How does a small protein hold on to a surface that is acidic in one place and oily in the next? That is the problem posed by this site on a calcium-binding protein from Cytophagales. Its helices and loops carry many carboxylates, while its strands display aromatic rings and backbone groups beside a basic patch.

The target sequence is MLSEEEIEQKIYDEIIVDCYDELEASAGWYNYLEENLLFPFKATAQLKKRAGSTELQEVEILGLASRPEDFTGKDFNLQMQSGDYIFPVAYSQLSNLRASPETLEAFTVWDYWVRK

We start from this 94-residue helical minibinder: HPPSKEERRRRVRRRLRDQTPEEEERDRREYLQEQLRTLQRYVELGLNPIAIQWFGDIIEERIEKDKALTEESRRRLLERLERIRQRHEELERQ

Modelled complex:
Amino acid sequence: MLSEEEIEQKIYDEIIVDCYDELEASAGWYNYLEENLLFPFKATAQLKKRAGSTELQEVEILGLASRPEDFTGKDFNLQMQSGDYIFPVAYSQLSNLRASPETLEAFTVWDYWVRK
Amino acid sequence: HPPSKEERRRRVRRRLRDQTPEEEERDRREYLQEQLRTLQRYVELGLNPIAIQWFGDIIEERIEKDKALTEESRRRLLERLERIRQRHEELERQ
């Protein structure tokens, strides 16, 4: 389990080091997440119906669905599989991640960054 | 041997820097077109309608927020999405 100081060191000394603009920082996050998220893993996806109600679905997360330029906001997309179909889901709509410690650590680092 | 972290990071940055605006727009348009083809296939196969609606909403958000797309490409992609949504509604009534 990383301390906040260790997380900050990882972000500023590894993930976005030598980045001078938003696009380079986004690519840094893409590289970090691609390298440290281990797929597949299982999660619960929150899917919204048109009428505003929510369905929870057990899914498998197969990979990143965002491109290197898409990590400038507070969310990103992952590729999910449910039964016979595969489509993207926002990270913020996932819960109950059953993933390796390395994967959970990487998500913790991202969560810290976007909460700041 | 496999590339180091630094080599991978430099390669990603170089790709983003070296793309012309036209190449970036084409890559983004083609990616979104592939997403729409997948959505249409799921609609025709009669898969989970909640998941189909949600996937369509994600595609719509991506199209609307994509700063690399021309307005012409954005309009055409949204029109195709609307046709897929209309087709889905037709099939749901059967």

All structures and effects on binding here are computed predictions, with no laboratory measurement behind them. Each step applies mutations to the baseline, meaning the best design so far, and is compared with it.

Suppose we are deciding whether to order L16A/Q35H. Is it predicted to bind better or worse than the starting design? Worse. Binder L16, on helix 1, rests against target L23 and P68, while Q35, on helix 2, only grazes target P88. The variant cannot be placed reliably on the target, so its contacts are unknown. Shrinking the leucine plausibly costs hydrophobic contact, but either mutation could be responsible.

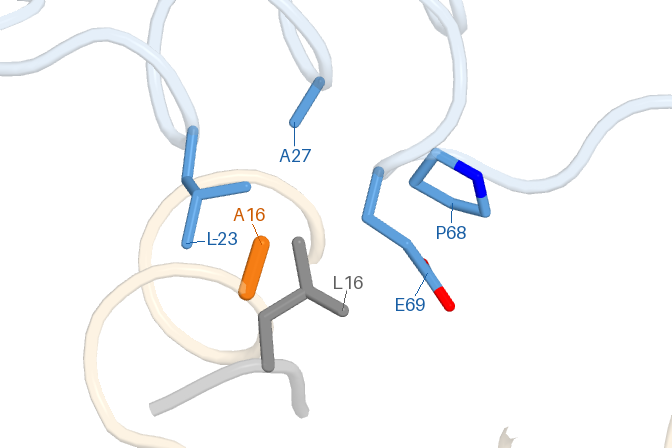
L16A is shown with the old side chain in gray, the new one in orange, and target L23, A27, P68 and E69 in blue. In every panel, a dashed line is a polar contact in that particular model; the discussion ignores those that don't recur across predictions.

Is this a worse binder after R28E/F55R? Yes, it is predicted to bind worse. On helix 2, binder R28 forms salt bridges with target E69 and D70, and on helix 3, F55 lies against target F87 and P88. No dependable arrangement emerges for the variant. We can suspect both an acid facing acids and a charge pushed into an oily patch.

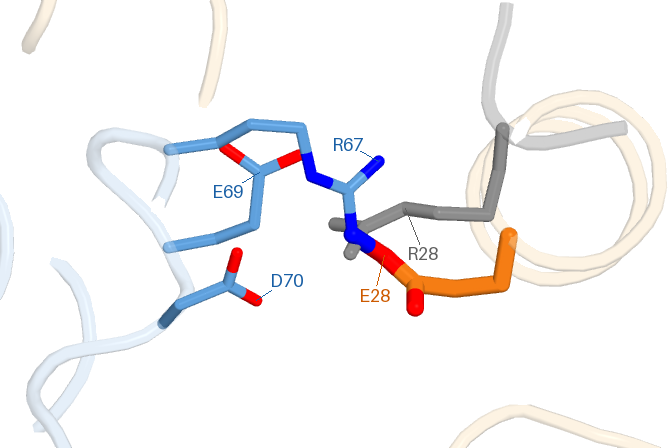
R28E is shown with target R67, E69 and D70.

Is the effect of R8I/W54E on affinity positive, negative or null? Negative, by prediction. Binder R8, on helix 1, pairs with target E35, and W54, on helix 3, covers target L47, F87, V89 and Q93. The variant's position is uncertain. Losing an ion pair could hurt, as could setting a carboxylate among largely nonpolar neighbours.

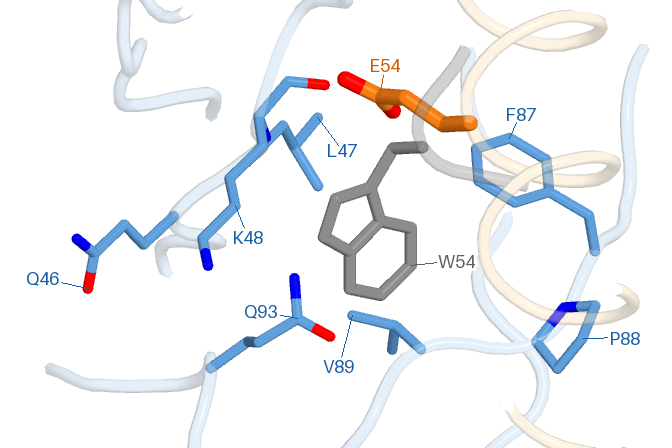
W54E is shown among target residues including L47, F87, V89 and Q93.

Would L16R/N48D be a move backward? Yes, predicted binding worsens. Binder L16 sits against target L23 and P68, and the binder's loop residue N48 leans on target Y85. Both mutations bring charge to contacts with uncharged side chains. That may be the cost, although the modelled complex is too uncertain to tell us.

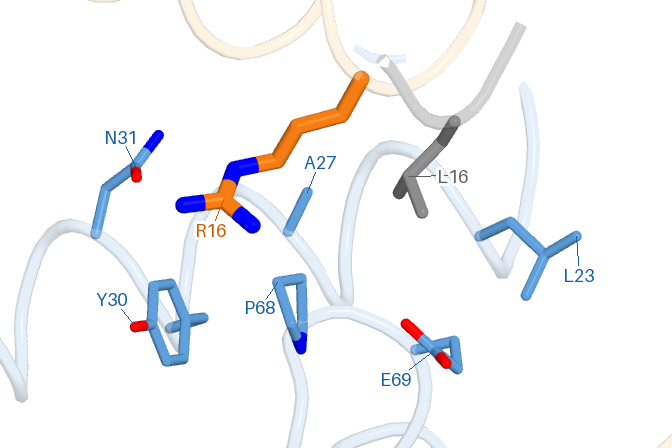
L16R is shown with target residues including L23, A27, P68 and E69.

Say we engineer I50V into the binder. Gain, loss or no real change? No real change is predicted. On helix 3, the isoleucine touches target K49 and E55, whereas valine touches L47 and K49, and binder I58 picks up target V89. The smaller branched side chain seems to trade one contact for another. The starting design remains our baseline.

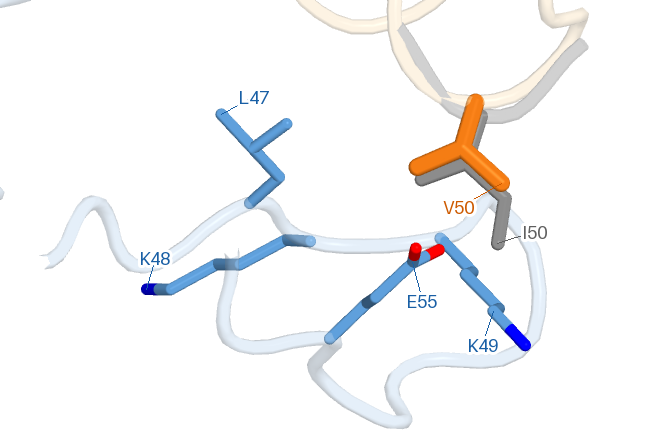
I50V is shown with target L47, K48, K49 and E55.

Does Q53E/R62L bring about stronger binding? Yes, stronger binding is predicted, and both helix 3 mutations enter the baseline. Like the glutamine, binder E53 touches target K49 and hydrogen bonds to the backbone of R50, though it packs less against R50. Binder L62 gives up the arginine's hydrogen bond to the backbone of target A65 and merely brushes N77. Elsewhere, binder N48 gains a backbone hydrogen bond with target Y85, and binder Y31 loses its bond to target A65. An acid may suit the basic patch, but we cannot credit either mutation alone.

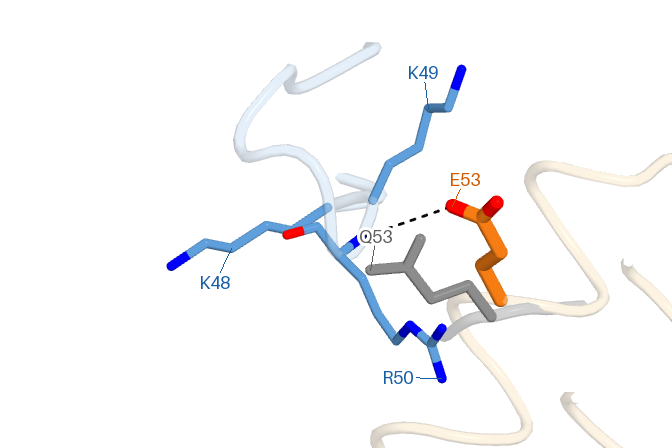
Q53E is shown with target K48, K49 and R50.

If we order E24R, should we expect better or worse binding than the baseline's? Better; predicted binding improves, and we carry it forward. Binder E24, on helix 2, has no lasting target contact, and the arginine only skims target L23. However, binder Y31 regains its backbone partner, target A65, and binder E53 forms a salt bridge with target R50. This mutation stands alone and earns the credit, perhaps because positive charge suits so acidic a target.

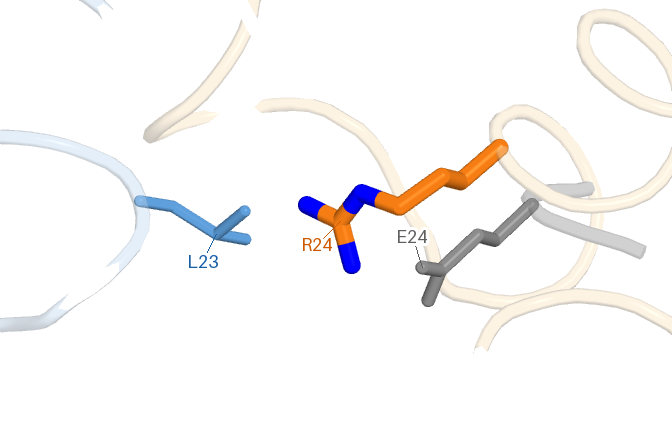
E24R is shown with target L23.

Does R8K/R17K leave us with a worse binder? No, modelled binding is about the same. On helix 1, K8 makes a salt bridge with target E34, which the arginine hardly reaches in this baseline. Meanwhile, K17 lets the salt bridge to target E24 fade to a faint touch. The changes may offset each other, and we keep neither.

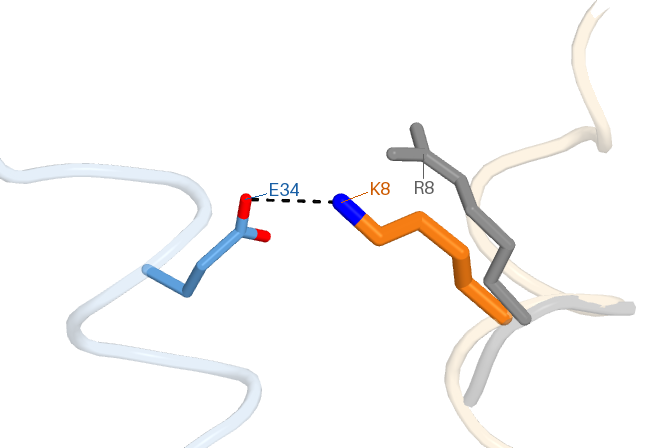
R8K is shown with target E34.

What is the effect of R24K/Y42F on affinity: positive, negative or null? Strongly negative, in the prediction. Binder K24 keeps its charge and settles closer against target L23. Binder Y42, also on helix 2, lies against target Y85 and hydrogen bonds to the backbone of I86. Phenylalanine lacks the hydroxyl for that bond and contacts target F87 instead, while binder A51 also loses target Y85. The missing hydroxyl is the likelier cause, although it is not tested alone.

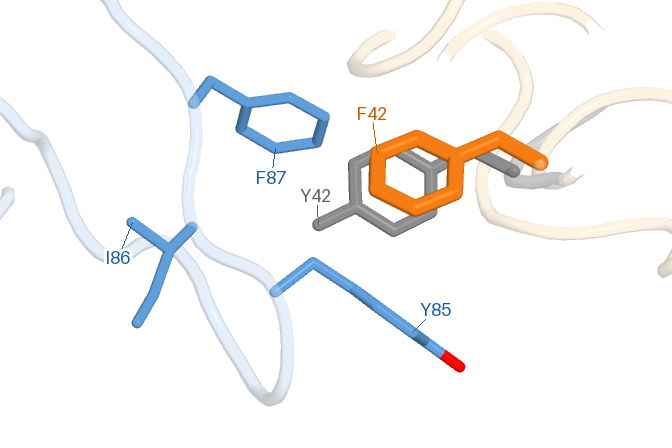
Y42F is shown with target Y85, I86 and F87.

Would R28K/Y42I set this binder back? Yes, computed binding worsens. Binder K28 keeps the salt bridge to target D70 but lets go of E69. Binder I42 still touches target Y85, yet its side chain cannot hydrogen bond to I86. The links from binder Y31 to target A65 and from binder E53 to target R50 also disappear, so several polar losses may add up.

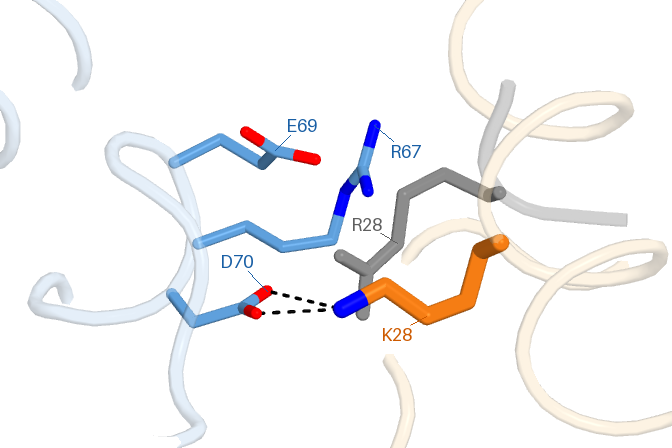
R28K is shown with target R67, E69 and D70.

Say we build R28E/Y42I. Gain, loss or no real change? A large predicted loss. Binder I42 again keeps target Y85 without the backbone bond. Binder E28 pairs with target R67, but now faces its former partners, E69 and D70, with like charge. This variant differs from the previous one only at position 28, so we can infer that an acid suits this spot less well than lysine, probably through repulsion.

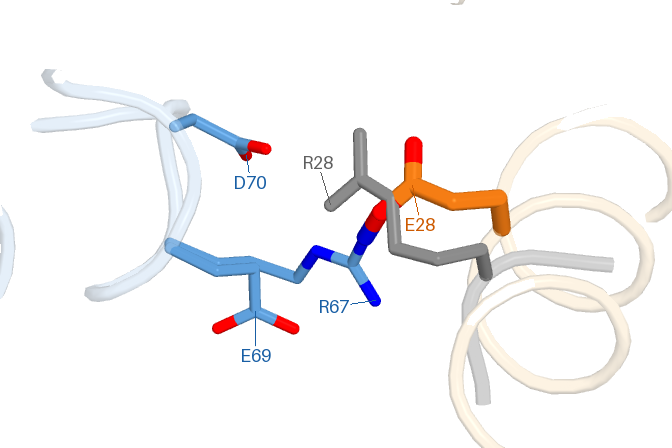
R28E is shown beside target R67, E69 and D70.

Does K5R give stronger binding than the baseline? No, predicted binding matches it. On helix 1, the lysine makes only glancing contact with target E35, while arginine lies against it and forms a salt bridge. Binder Y31, however, loses its hydrogen bond to target A65. Ion pairs exposed to water often contribute little, which may apply here. We keep K5.

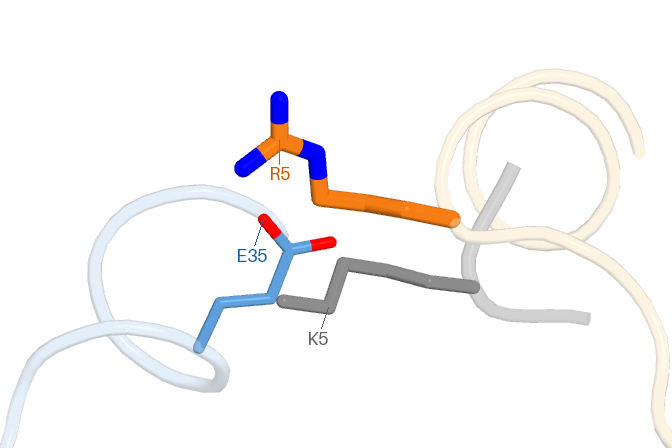
K5R is shown with target E35.

Suppose R9H/W54N is up for ordering. Does it bind better or worse than the baseline? Far better, by prediction, and it becomes the new baseline. On helix 1, H9 gives up the arginine's salt bridge to target E35, stays against N31 and adds a backbone hydrogen bond with it. Binder N54 keeps the tryptophan's contact with target L47, loses F87 and hydrogen bonds to Q93. Binder D27 also gains a salt bridge with target R67, though close to the like charge of E69. Well-placed neutral hydrogen bonds may be worth more here than bulk or charge, but the two mutations cannot be separated.

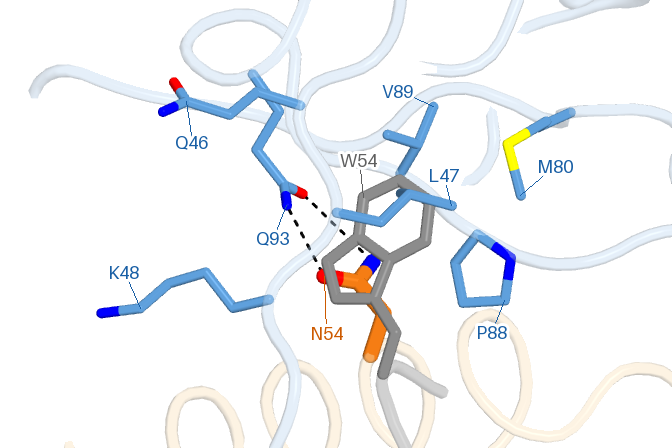
W54N is shown among target residues including L47, P88, V89 and Q93.

Is the binder any worse after R28K/A51R? No, it is expected to bind about the same. Binder K28 retains target D70, loses E69 and escapes the like charge of R67. On helix 3, A51 touches only target F87, whereas arginine also reaches M80 and hydrogen bonds to Q57, S82 and the backbone of Q81. Those additions may offset a loss at position 28, or both mutations may matter little. The baseline stays.

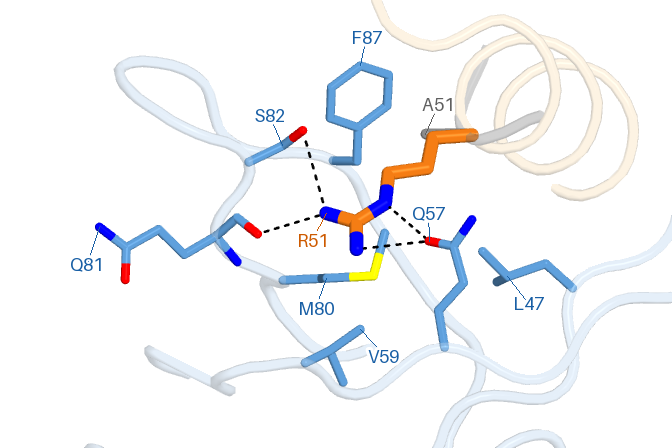
A51R is shown with target residues including Q57, M80, Q81, S82 and F87.

Is the effect of L16V/E53N positive, negative or null? Null for predicted affinity. Binder L16 now contacts target P68 and E69, and valine shifts to L23 and A27. Binder N53 hydrogen bonds to the backbone of target K48 in place of R50. Each position seems to find a comparable alternative, and neither mutation is carried forward.

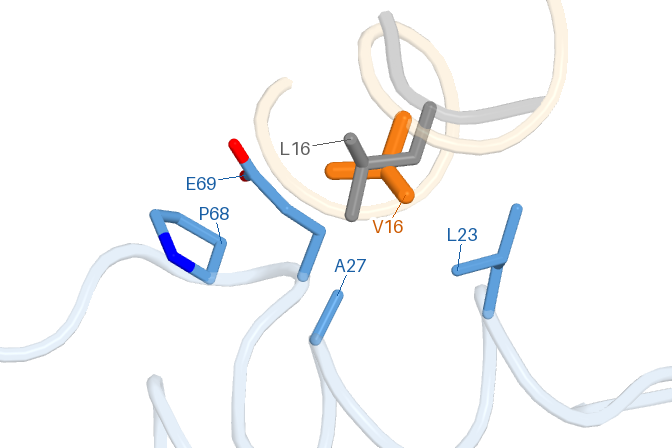
L16V is shown with target L23, A27, P68 and E69.

Would Y31W/E53D take us backward? No, the prediction is more like standing still. On helix 2, tryptophan rests against target R67 just as tyrosine does. Binder D53 preserves the contact and backbone hydrogen bond with target R50 and adds K49. New polar links appear elsewhere, including binder N48 to target Q57, and the contacts do not explain why these bring no gain.

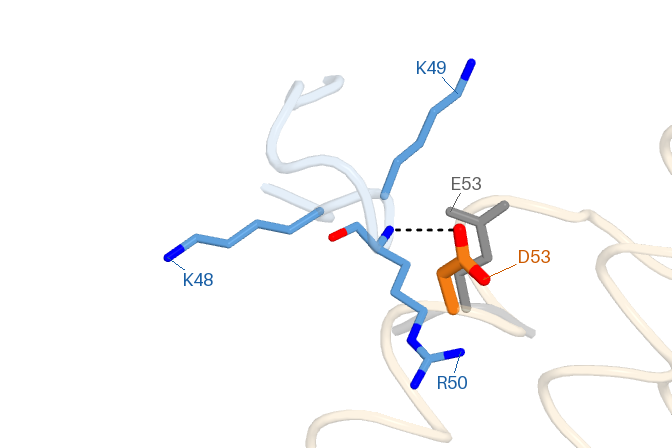
E53D is shown with target K48, K49 and R50.

The best design of the series carries R9H/E24R/Q53E/W54N/R62L. It is predicted to bind far better than the start, with a confidently modelled interface.

Its sequence is HPPSKEERHRRVRRRLRDQTPEERERDRREYLQEQLRTLQRYVELGLNPIAIENFGDIIEELIEKDKALTEESRRRLLERLERIRQRHEELERQ

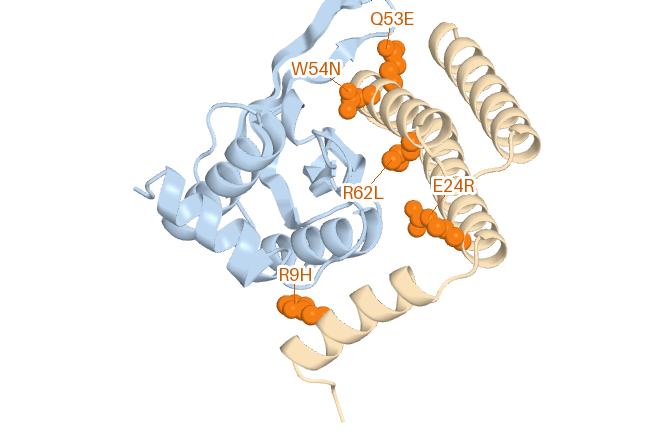
The whole final complex is shown with the target in pale blue, the binder in pale orange and the side chains that differ from the start as orange spheres.

So what does this target want from a binder? Along the target strand from Y85 to V89, the predictions favor a nonpolar face built from binder L45, L47, F55 and I58, together with Y42, whose hydroxyl can reach the backbone of target I86. They favor neutral hydrogen bonding residues at binder positions 9 and 54, with histidine and asparagine supported as a pair.

Toward the acidic region, they favor arginine at binder position 24 and a positive side chain at 28, facing target E69 and D70. Position 16 accommodates leucine or valine. At 53, glutamate, aspartate and asparagine all reach the backbone of the target's basic patch.

The predictions argue against acids at binder positions 24 and 28. On the evidence of paired mutations, they also discourage replacing Y42, putting alanine or arginine at 16, and introducing glutamate at 54 or arginine at 55. Extra contacts alone do not ensure better predicted binding, so judge each side chain by the whole neighbourhood it enters.